User: The target is a bacterial PIN domain-containing protein.

Target sequence: MRIILDANVAIAAVAARGICEAVVELCLERHQLILCEGILAEISEKLRREIKVAPALISEYLDVLRTNALLLTPEAVPTDACRDPNGLMILGLVAPGKADVIVTGDQDLLVIKKYKNAHILSPRAFWEASRKFR

Starting minibinder sequence: MEEVRRRLGRVIEEFRGAPAESRQSLRFAKSFLKPAEEELKELGGEREVKAAAYAFFRAVRAAKTPGQVRRALVRFMFRTMRVLRADQ

Modelled complex:
């Protein structure tokens, strides 16, 4: 499947063992990630400032994500489609990426449930659904 | 601490370039196992980093798909990033 991974999932995967870690591993093993530079910039900023990961390791993590993702430019989305401005960026990847799923912890995205052809799932919901698909 | 990070960066770089969905990519990734093991024998210090690296090498050795190598690599990176924080 073609998966848009919200920055908050990729950040949480680093912070602690758990469901977000498992989701990122599964996406890299079995799915096509869809990302943009805005998502990567947010991952970098939060890992440096909040999680305090060494800069060299942040750079390596971003490079693995870039090498294994389809990097696209988000299209414009109506400003009232999501309360969170970063949510607009995520929604903007759906059409150009032909995304099947958005995986996010952001409640402002989750409340939408579906945008165009993409289902908006929490990390846990995606993990539980993916047991059937491998 | 900086030397450990540099050696880890070299190992990660060798496996980062194995992204493709082909058997050639899997064989290419596995060709780095021996050099990477030698690099780690020279590491001092971090017991958890060494454990993560050995788990990574076992996973790559056992891998049957390029996707399994990608999964193993990012799992290794998660473990090392948790250990090698900037202010530790």
């Amino acid at each position: 499947m073609r998966i848009i991974l919200d920055a908050n999932v990729a950040i949480a995967a680093v912070a602690a063992r758990g469901i977000c870690e498992a989701v990122v591993e599964l996406c890299l093993e079995r799915h096509q990630l869809i990302l943009c530079e805005g998502i990567l910039a947010e991952i970098s900023e939060k890992l440096r400032r909040e999680i305090k990961v060494a800069p060299a390791l942040i750079s390596e993590y971003l490079d693995v994500l870039r090498t294994n993702a389809l990097l696209l430019t988000p299209e414009a989305v109506p400003t009232d489609a999501c309360r969170d401005p970063n949510g607009l960026m995520i929604l903007g990847l759906v059409a150009p990426g032909k995304a099947d799923v958005i995986v996010t912890g952001d409640q402002d995205l989750l409340v939408i449930k579906k945008y165009k052809n993409a289902h908006i799932l929490s990390p846990r919901a995606f993990w539980e659904a993916s047991r059937k698909f491998r | 601490m900086e030397e450990v990070r540099r050696r880890l960066g070299r190992v990660i770089e060798e496996f980062r370039g194995a992204p493709a969905e082909s058997r050639q990519s899997l064989r290419f990734a596995k060709s780095f196992l021996k050099p990477a093991e030698e690099e780690l024998k020279e590491l001092g210090g971090e017991r958890e980093v060494k454990a993560a690296a050995y788990a990574f090498f076992r996973a790559v050795r056992a891998a049957k798909t390029p996707g399994q190598v990608r999964r193993a690599l990012v799992r290794f990176m998660f473990r090392t990033m948790r250990v090698l924080r900037a202010d530790q």

Model: Every structure and every effect on binding described here is predicted by computation, not measured.

User: The first trial pairs G44P with F78I. The binder's Gly44, in a loop, has no lasting target contact, while Phe78 in helix 4 rests against the target's Ala13, Val14, Glu21, Val24 and Tyr61. What happens?

Model: Predicted binding is essentially unchanged, so the starting design remains the baseline. Pro44 makes no lasting contact either, and Ile78 meets the same five residues. This largely nonpolar patch seems not to require an aromatic ring.

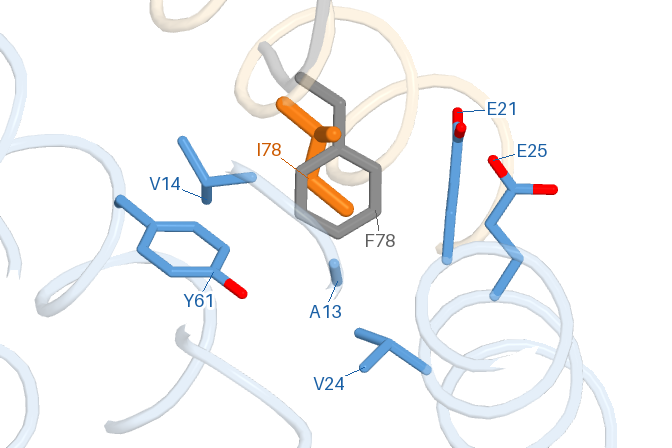
F78I beside the target's Ala13, Val14, Glu21, Val24 and Tyr61, with the old side chain gray, the new one orange and target residues blue. Each close-up shows one of several predicted models, with close polar atoms joined by dashes; the discussion ignores those that don't recur across predictions.

User: What about Q68M with R71Y, both in helix 4? Gln68 grazes the target's Glu29, and Arg71 forms salt bridges with its Glu25 and Glu29.

Model: The score is about level, and neither is kept. The binder docks differently, with Met68 against the target's Glu25, Leu28 and Glu29. Tyr71 hydrogen-bonds to the Glu21 backbone and contacts Val24, Glu25, Leu28 and Tyr61. New packing may offset the lost salt bridges.

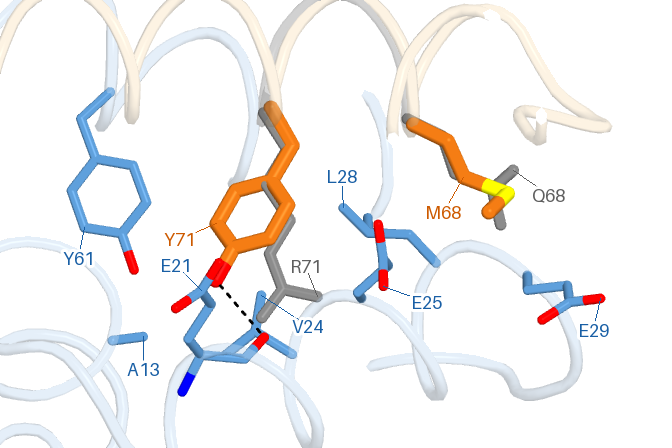
R71Y and Q68M near the target's Glu21, Glu25, Leu28 and Glu29, with the old binder overlaid on the new pose.

User: And V74R with D87V? Val74 in helix 4 lies against the target's Glu25, Leu28 and Tyr61, and Asp87 in the binder's tail pairs with the target's Lys52.

Model: Predicted binding is much weaker. Arg74 gains a salt bridge to Glu25 and keeps Leu28 but leaves Tyr61, while Val87 loses Lys52. Several contacts from the binder's Arg5, Ile12 and Arg16 also go. A long, charged side chain may fit poorly at 74, though either replacement could be responsible.

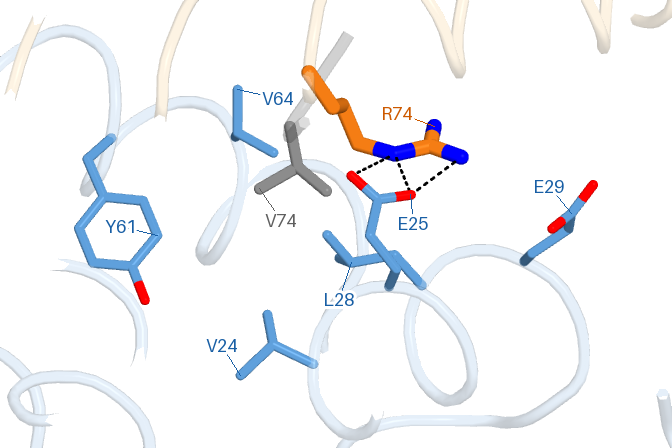
V74R among the target's Glu25, Leu28 and Tyr61.

User: How do R16W and M81W fare? The binder's loop residue Arg16 bridges to the target's Glu60 and Asp63 and touches Val64. Met81 in helix 4 nestles among the target's Val14, Val53, Leu57 and Tyr61.

Model: This variant is far inferior by the score, with no reliable placement on the target. Tryptophan cannot form the salt bridges and may be too bulky for the methionine's pocket.

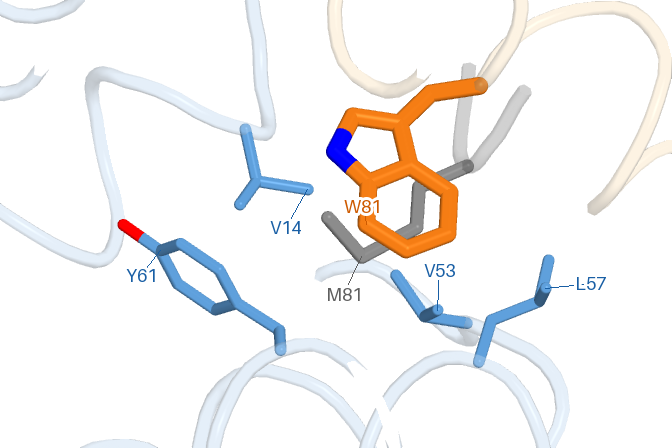
M81W with the target's Val14, Val53, Leu57 and Tyr61.

User: Suppose M81K comes with R85E. Met81 fills that pocket, and Arg85 in the tail hydrogen-bonds to the backbone of the target's Ile51.

Model: Predicted binding weakens sharply, and the docking is uncertain. Lysine would put a charge in nonpolar surroundings, and glutamate cannot donate the hydrogen bond. Either could be costly.

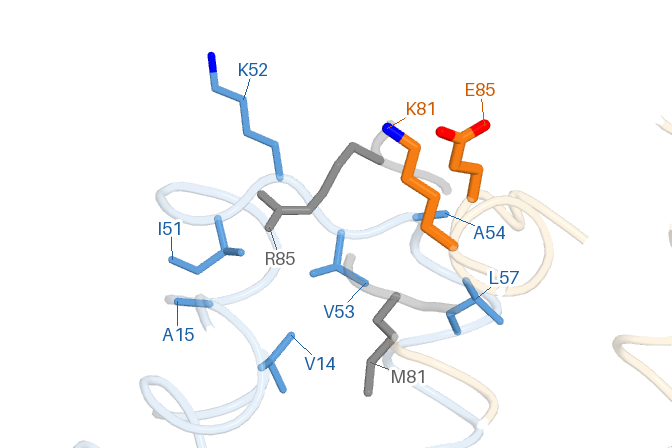
M81K and R85E, overlaid on the earlier pose, near the target's Val14, Ile51, Val53 and Leu57.

User: What of M81L with L84A? Met81 has its four pocket partners, and the tail's Leu84 shares one, the target's Leu57.

Model: By the score, the pair is far inferior. Leu81 keeps Val14 and Leu57 but misses Val53 and Tyr61, and Ala84 only brushes Leu57. The binder's Arg5 gains a salt bridge to the target's Glu60, but it, Ile12 and Arg16 each lose a packing contact. The shorter side chains probably leave this patch underfilled.

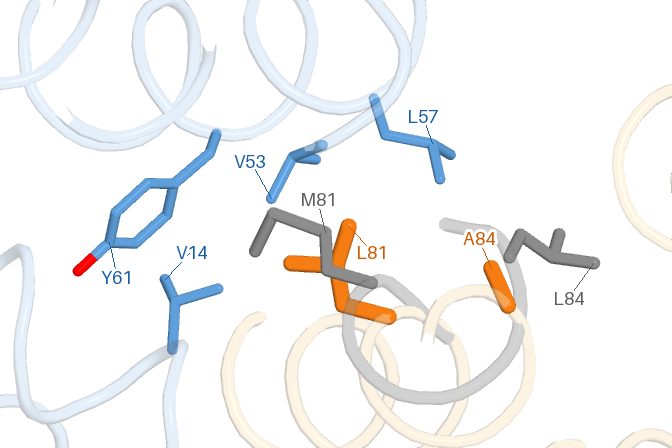
M81L and L84A by the target's Val14, Val53, Leu57 and Tyr61.

User: Next come G9L and R70Q. Gly9 in helix 1 skims the target's Glu60. Arg70 in helix 4 lies against the target's Leu28 and Asn68 and hydrogen-bonds to the Leu28 backbone.

Model: Predicted binding is weaker. Leu9 reaches the target's Ala56 and Leu57, but Gln70 makes only a hydrogen bond to Asn68. Losing Leu28 may outweigh the added contacts.

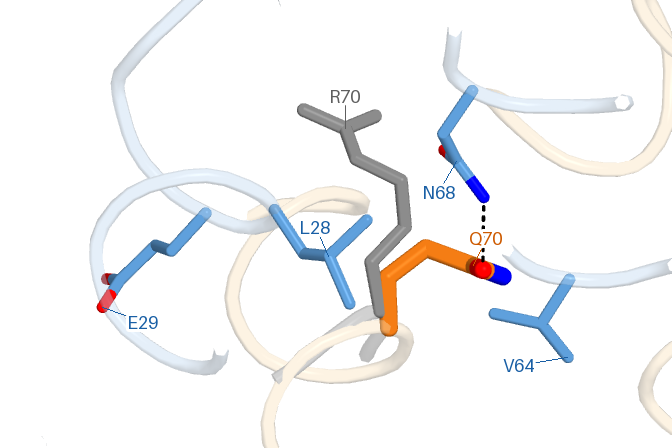
R70Q near the target's Leu28 and Asn68.

User: And R16Y with R82D? Arg16 pairs with the target's Glu60 and Asp63. Arg82 in helix 4 hydrogen-bonds to the target's backbone at Ala13, Val14 and Ala16, touches Arg17 and bridges to Glu21.

Model: The result is much weaker predicted binding, without a dependable pose. Both arginines' salt bridges are forfeited, and aspartate would bring negative charge toward Glu21 and the backbone carbonyls, a likely mismatch.

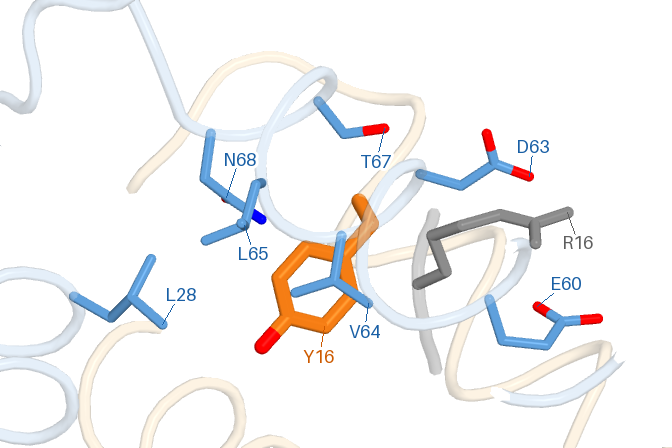
R16Y, overlaid on the earlier pose, near the target's Glu60, Asp63 and Val64.

User: What do R75T and M81F do? Arg75 in helix 4 forms a salt bridge with the target's Glu25, and Met81 occupies the pocket beside the target's Tyr61.

Model: They leave the design far inferior by the score. Thr75 hardly reaches Glu25. Phe81 contacts Val14, Ile51, Val53 and Leu57 but not Tyr61, and the binder's Arg5, Arg16 and Arg70 each lose a packing contact. The missing salt bridge, a rigid ring in place of flexible methionine, or both may be to blame.

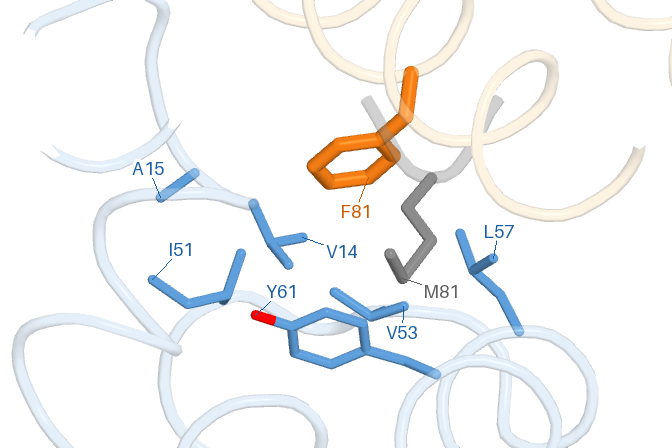
M81F among the target's Val14, Ile51, Val53, Leu57 and Tyr61.

User: How about Q68D with R85V? Gln68 is at the fringe of the target's Glu29, and Arg85 bonds to the backbone of its Ile51.

Model: Predicted binding falls steeply, and no trustworthy pose emerges. Aspartate could repel Glu29, and valine's side chain cannot make the hydrogen bond.

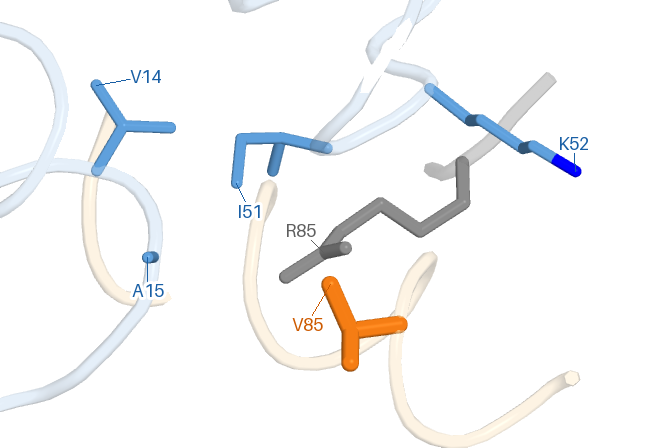
R85V, overlaid on the earlier pose, near the target's Ile51 and Lys52.

User: Take R70F with F78I. Arg70 holds the target's Leu28 and Asn68, and Phe78 covers the patch around its Val14 and Tyr61.

Model: Predicted binding is much stronger, and this becomes the baseline. Phe70 gives up the backbone hydrogen bond but contacts Leu28, Val64 and Asn68, while Ile78 keeps the patch except Val24. The pose shifts: the binder's Arg5, Ile12 and Arg16 lose contacts, and its Phe28 in helix 2 meets the target's Asp63, Val64 and Thr67. That new packing may explain the gain, but neither replacement is isolated.

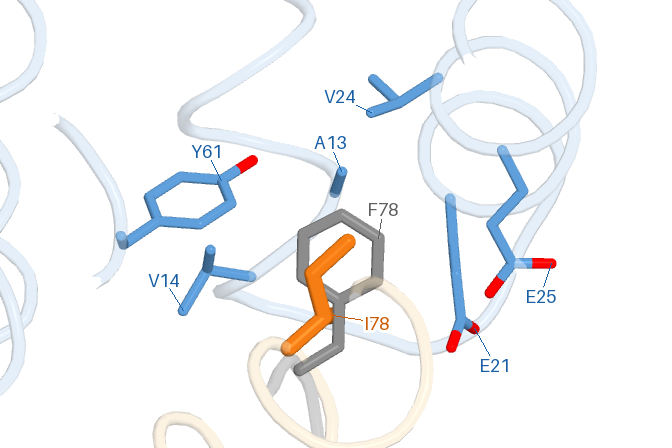
F78I with the target's Ala13, Val14, Glu21, Val24 and Tyr61.

User: What about S31F and A36Y in helix 2? Ser31 hydrogen-bonds to the target's Glu60, and Ala36 lightly touches its Leu57.

Model: The variant is far inferior to the new baseline by the score. Tyr36 leans on Leu57, but Phe31 finds no lasting partner. The pose moves, separating the binder's Phe28, Pro35 and Glu39 from the target's Asp63, Leu57 and Ala54, respectively. The two large rings may pry helix 2 away.

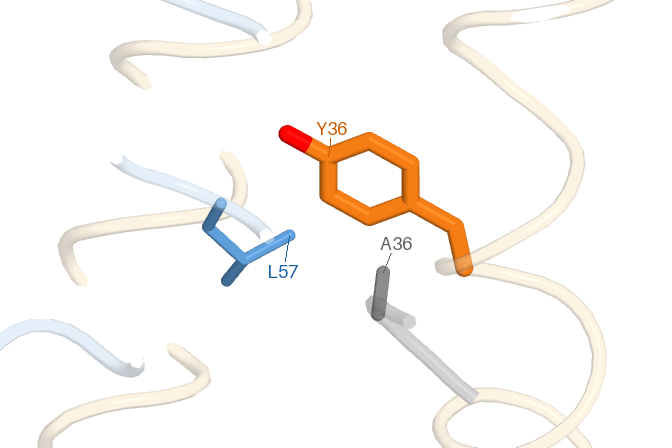
A36Y beside the target's Leu57.

User: And R75N with R82L? Arg75 pairs with the target's Glu25. Arg82 pairs with its Glu21 and bonds to the backbone around Val14, though close to the positive Arg17.

Model: Much weaker binding is predicted, with no credible placement. Neutral side chains give up both salt bridges, and leucine cannot supply the backbone hydrogen bonds. Any relief from Arg17's repulsion appears insufficient.

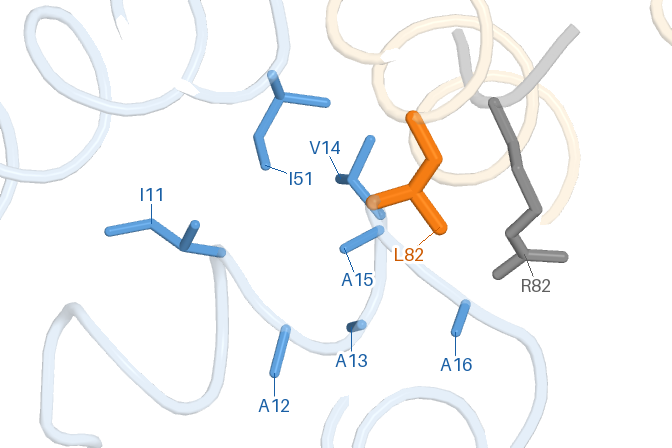
R82L, overlaid on the earlier pose, near the target's Ala13, Val14 and Ala16.

User: What follows from Q68A and R79L? Gln68 grazes the target's Glu29, and Arg79 in helix 4 bridges to its Glu21, also near Arg17.

Model: By the score, this is far inferior. Ala68 still grazes Glu29, whereas Leu79 has no lasting contact. The lost salt bridge is the likelier cause, though it is not tested alone.

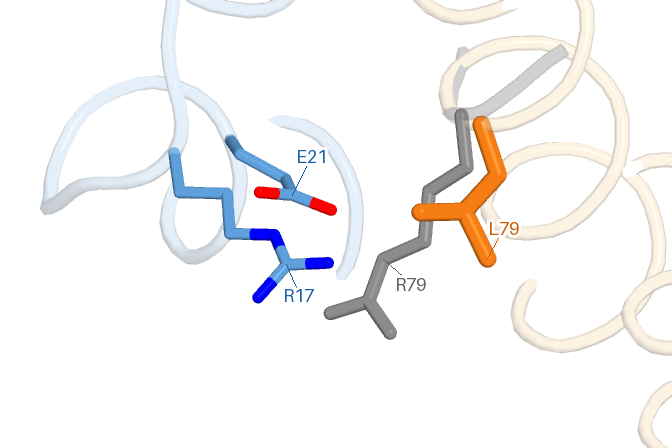
R79L near the target's Arg17 and Glu21.

User: Consider F28W with F70G. The binder's Phe28 rests on the target's Asp63, Val64 and Thr67, and Phe70 on the target's Leu28, Val64 and Asn68.

Model: Predicted binding is far weaker, and the pose is unresolved. Glycine removes the side-chain packing and may loosen helix 4, while tryptophan may crowd the surface around Val64.

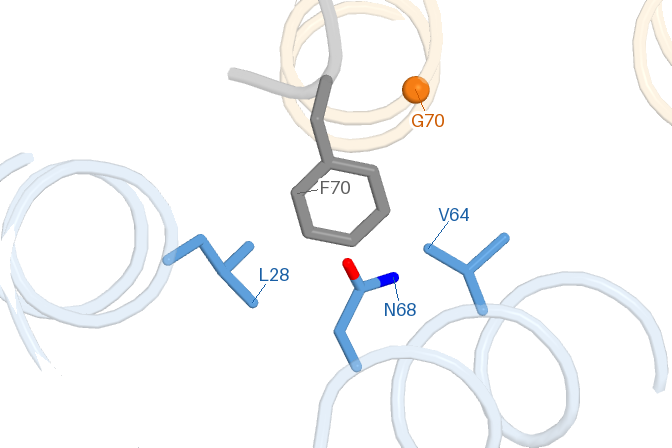
F70G with the target's Leu28, Val64 and Asn68.

User: How do R7E and F70R fare? Arg7 in helix 1 has no lasting target contact, and Phe70 sits against the target's Leu28, Val64 and Asn68.

Model: This design is superior by the score and becomes the baseline. Arg70 loses Val64 but keeps Leu28 and Asn68, restoring the hydrogen bond to the Leu28 backbone. The binder's Val74 regains the target's Glu25 and Tyr61. Glu7 makes no lasting contact, so any contribution is presumably indirect, perhaps through overall charge. Phenylalanine at 70 is evidently not required for the predicted gain over the start.

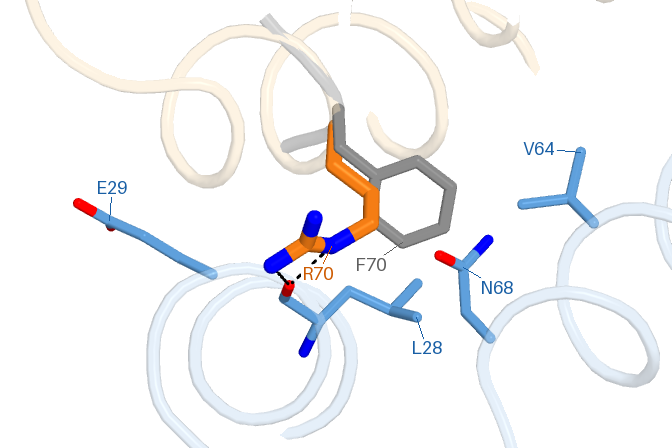
F70R near the target's Leu28, Val64 and Asn68.

User: And S31K with P35V in helix 2? Ser31 hydrogen-bonds to the target's Glu60, and Pro35 lies against its Ala56 and Leu57.

Model: Predicted binding holds about steady, so the baseline stays. Lys31 forms a salt bridge with Glu60, and Val35 keeps both of proline's partners. Each seems to do much the same job as its predecessor.

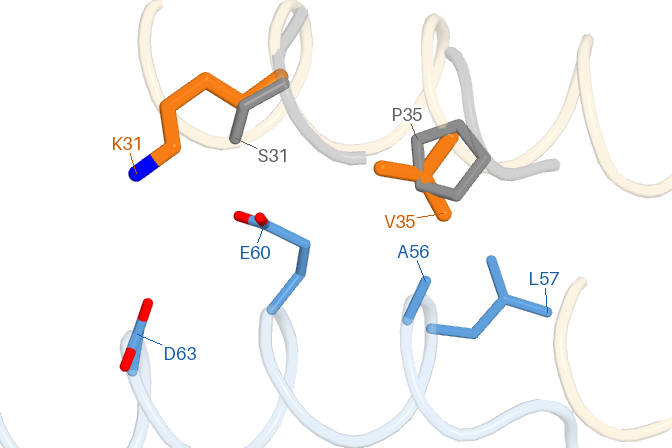
S31K and P35V by the target's Ala56, Leu57 and Glu60.

User: Which design is best overall?

Model: It is the starting design plus R7E and F78I, with a confidently modelled interface and much stronger predicted binding. Neither replacement can take sole credit, since F78I alongside G44P leaves the score about level and R7E never appears alone.

Final sequence: MEEVRRELGRVIEEFRGAPAESRQSLRFAKSFLKPAEEELKELGGEREVKAAAYAFFRAVRAAKTPGQVRRALVRFMIRTMRVLRADQ

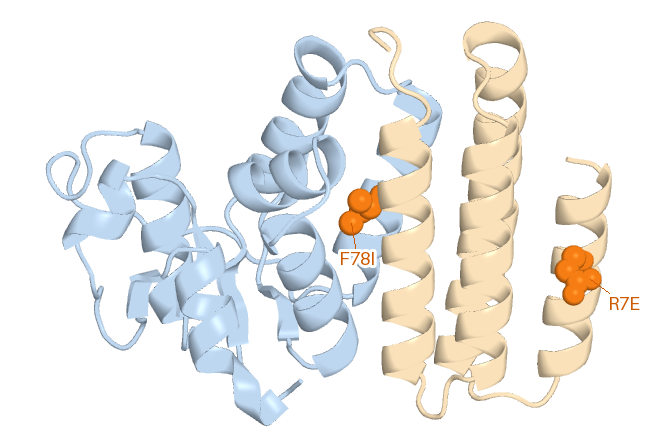
The final complex, with the target pale blue, the binder pale orange and side chains that differ from the start as orange spheres.

User: What does this target want from a binder?

Model: The predictions favor a nonpolar core on helix 4, edged with arginines, although paired replacements make each position's role an inference. The binder's Val74, Met77, Ile78 and Met81 surround the target's Tyr61, and Leu84 covers the target's Leu57. Position 78 accepts isoleucine or phenylalanine, while every variant replacing Met81 scores far lower.

Binder arginines at 71, 75, 79 and 82 meet the target's Glu21, Glu25 and Glu29, and those at 70, 82 and 85 hydrogen-bond to its backbone. Position 70 also accommodates phenylalanine, and 71 takes tyrosine, alongside Met68, in a different pose.

On helix 2, the predictions favor the binder's Phe28 against the target's Val64, serine or lysine at 31 facing Glu60, and a compact nonpolar residue at 35. They disfavor charge at 74 or 81, large rings at 31 and 36 together, glutamine or glycine at 70, and giving up the arginines at 75, 79, 82 and 85.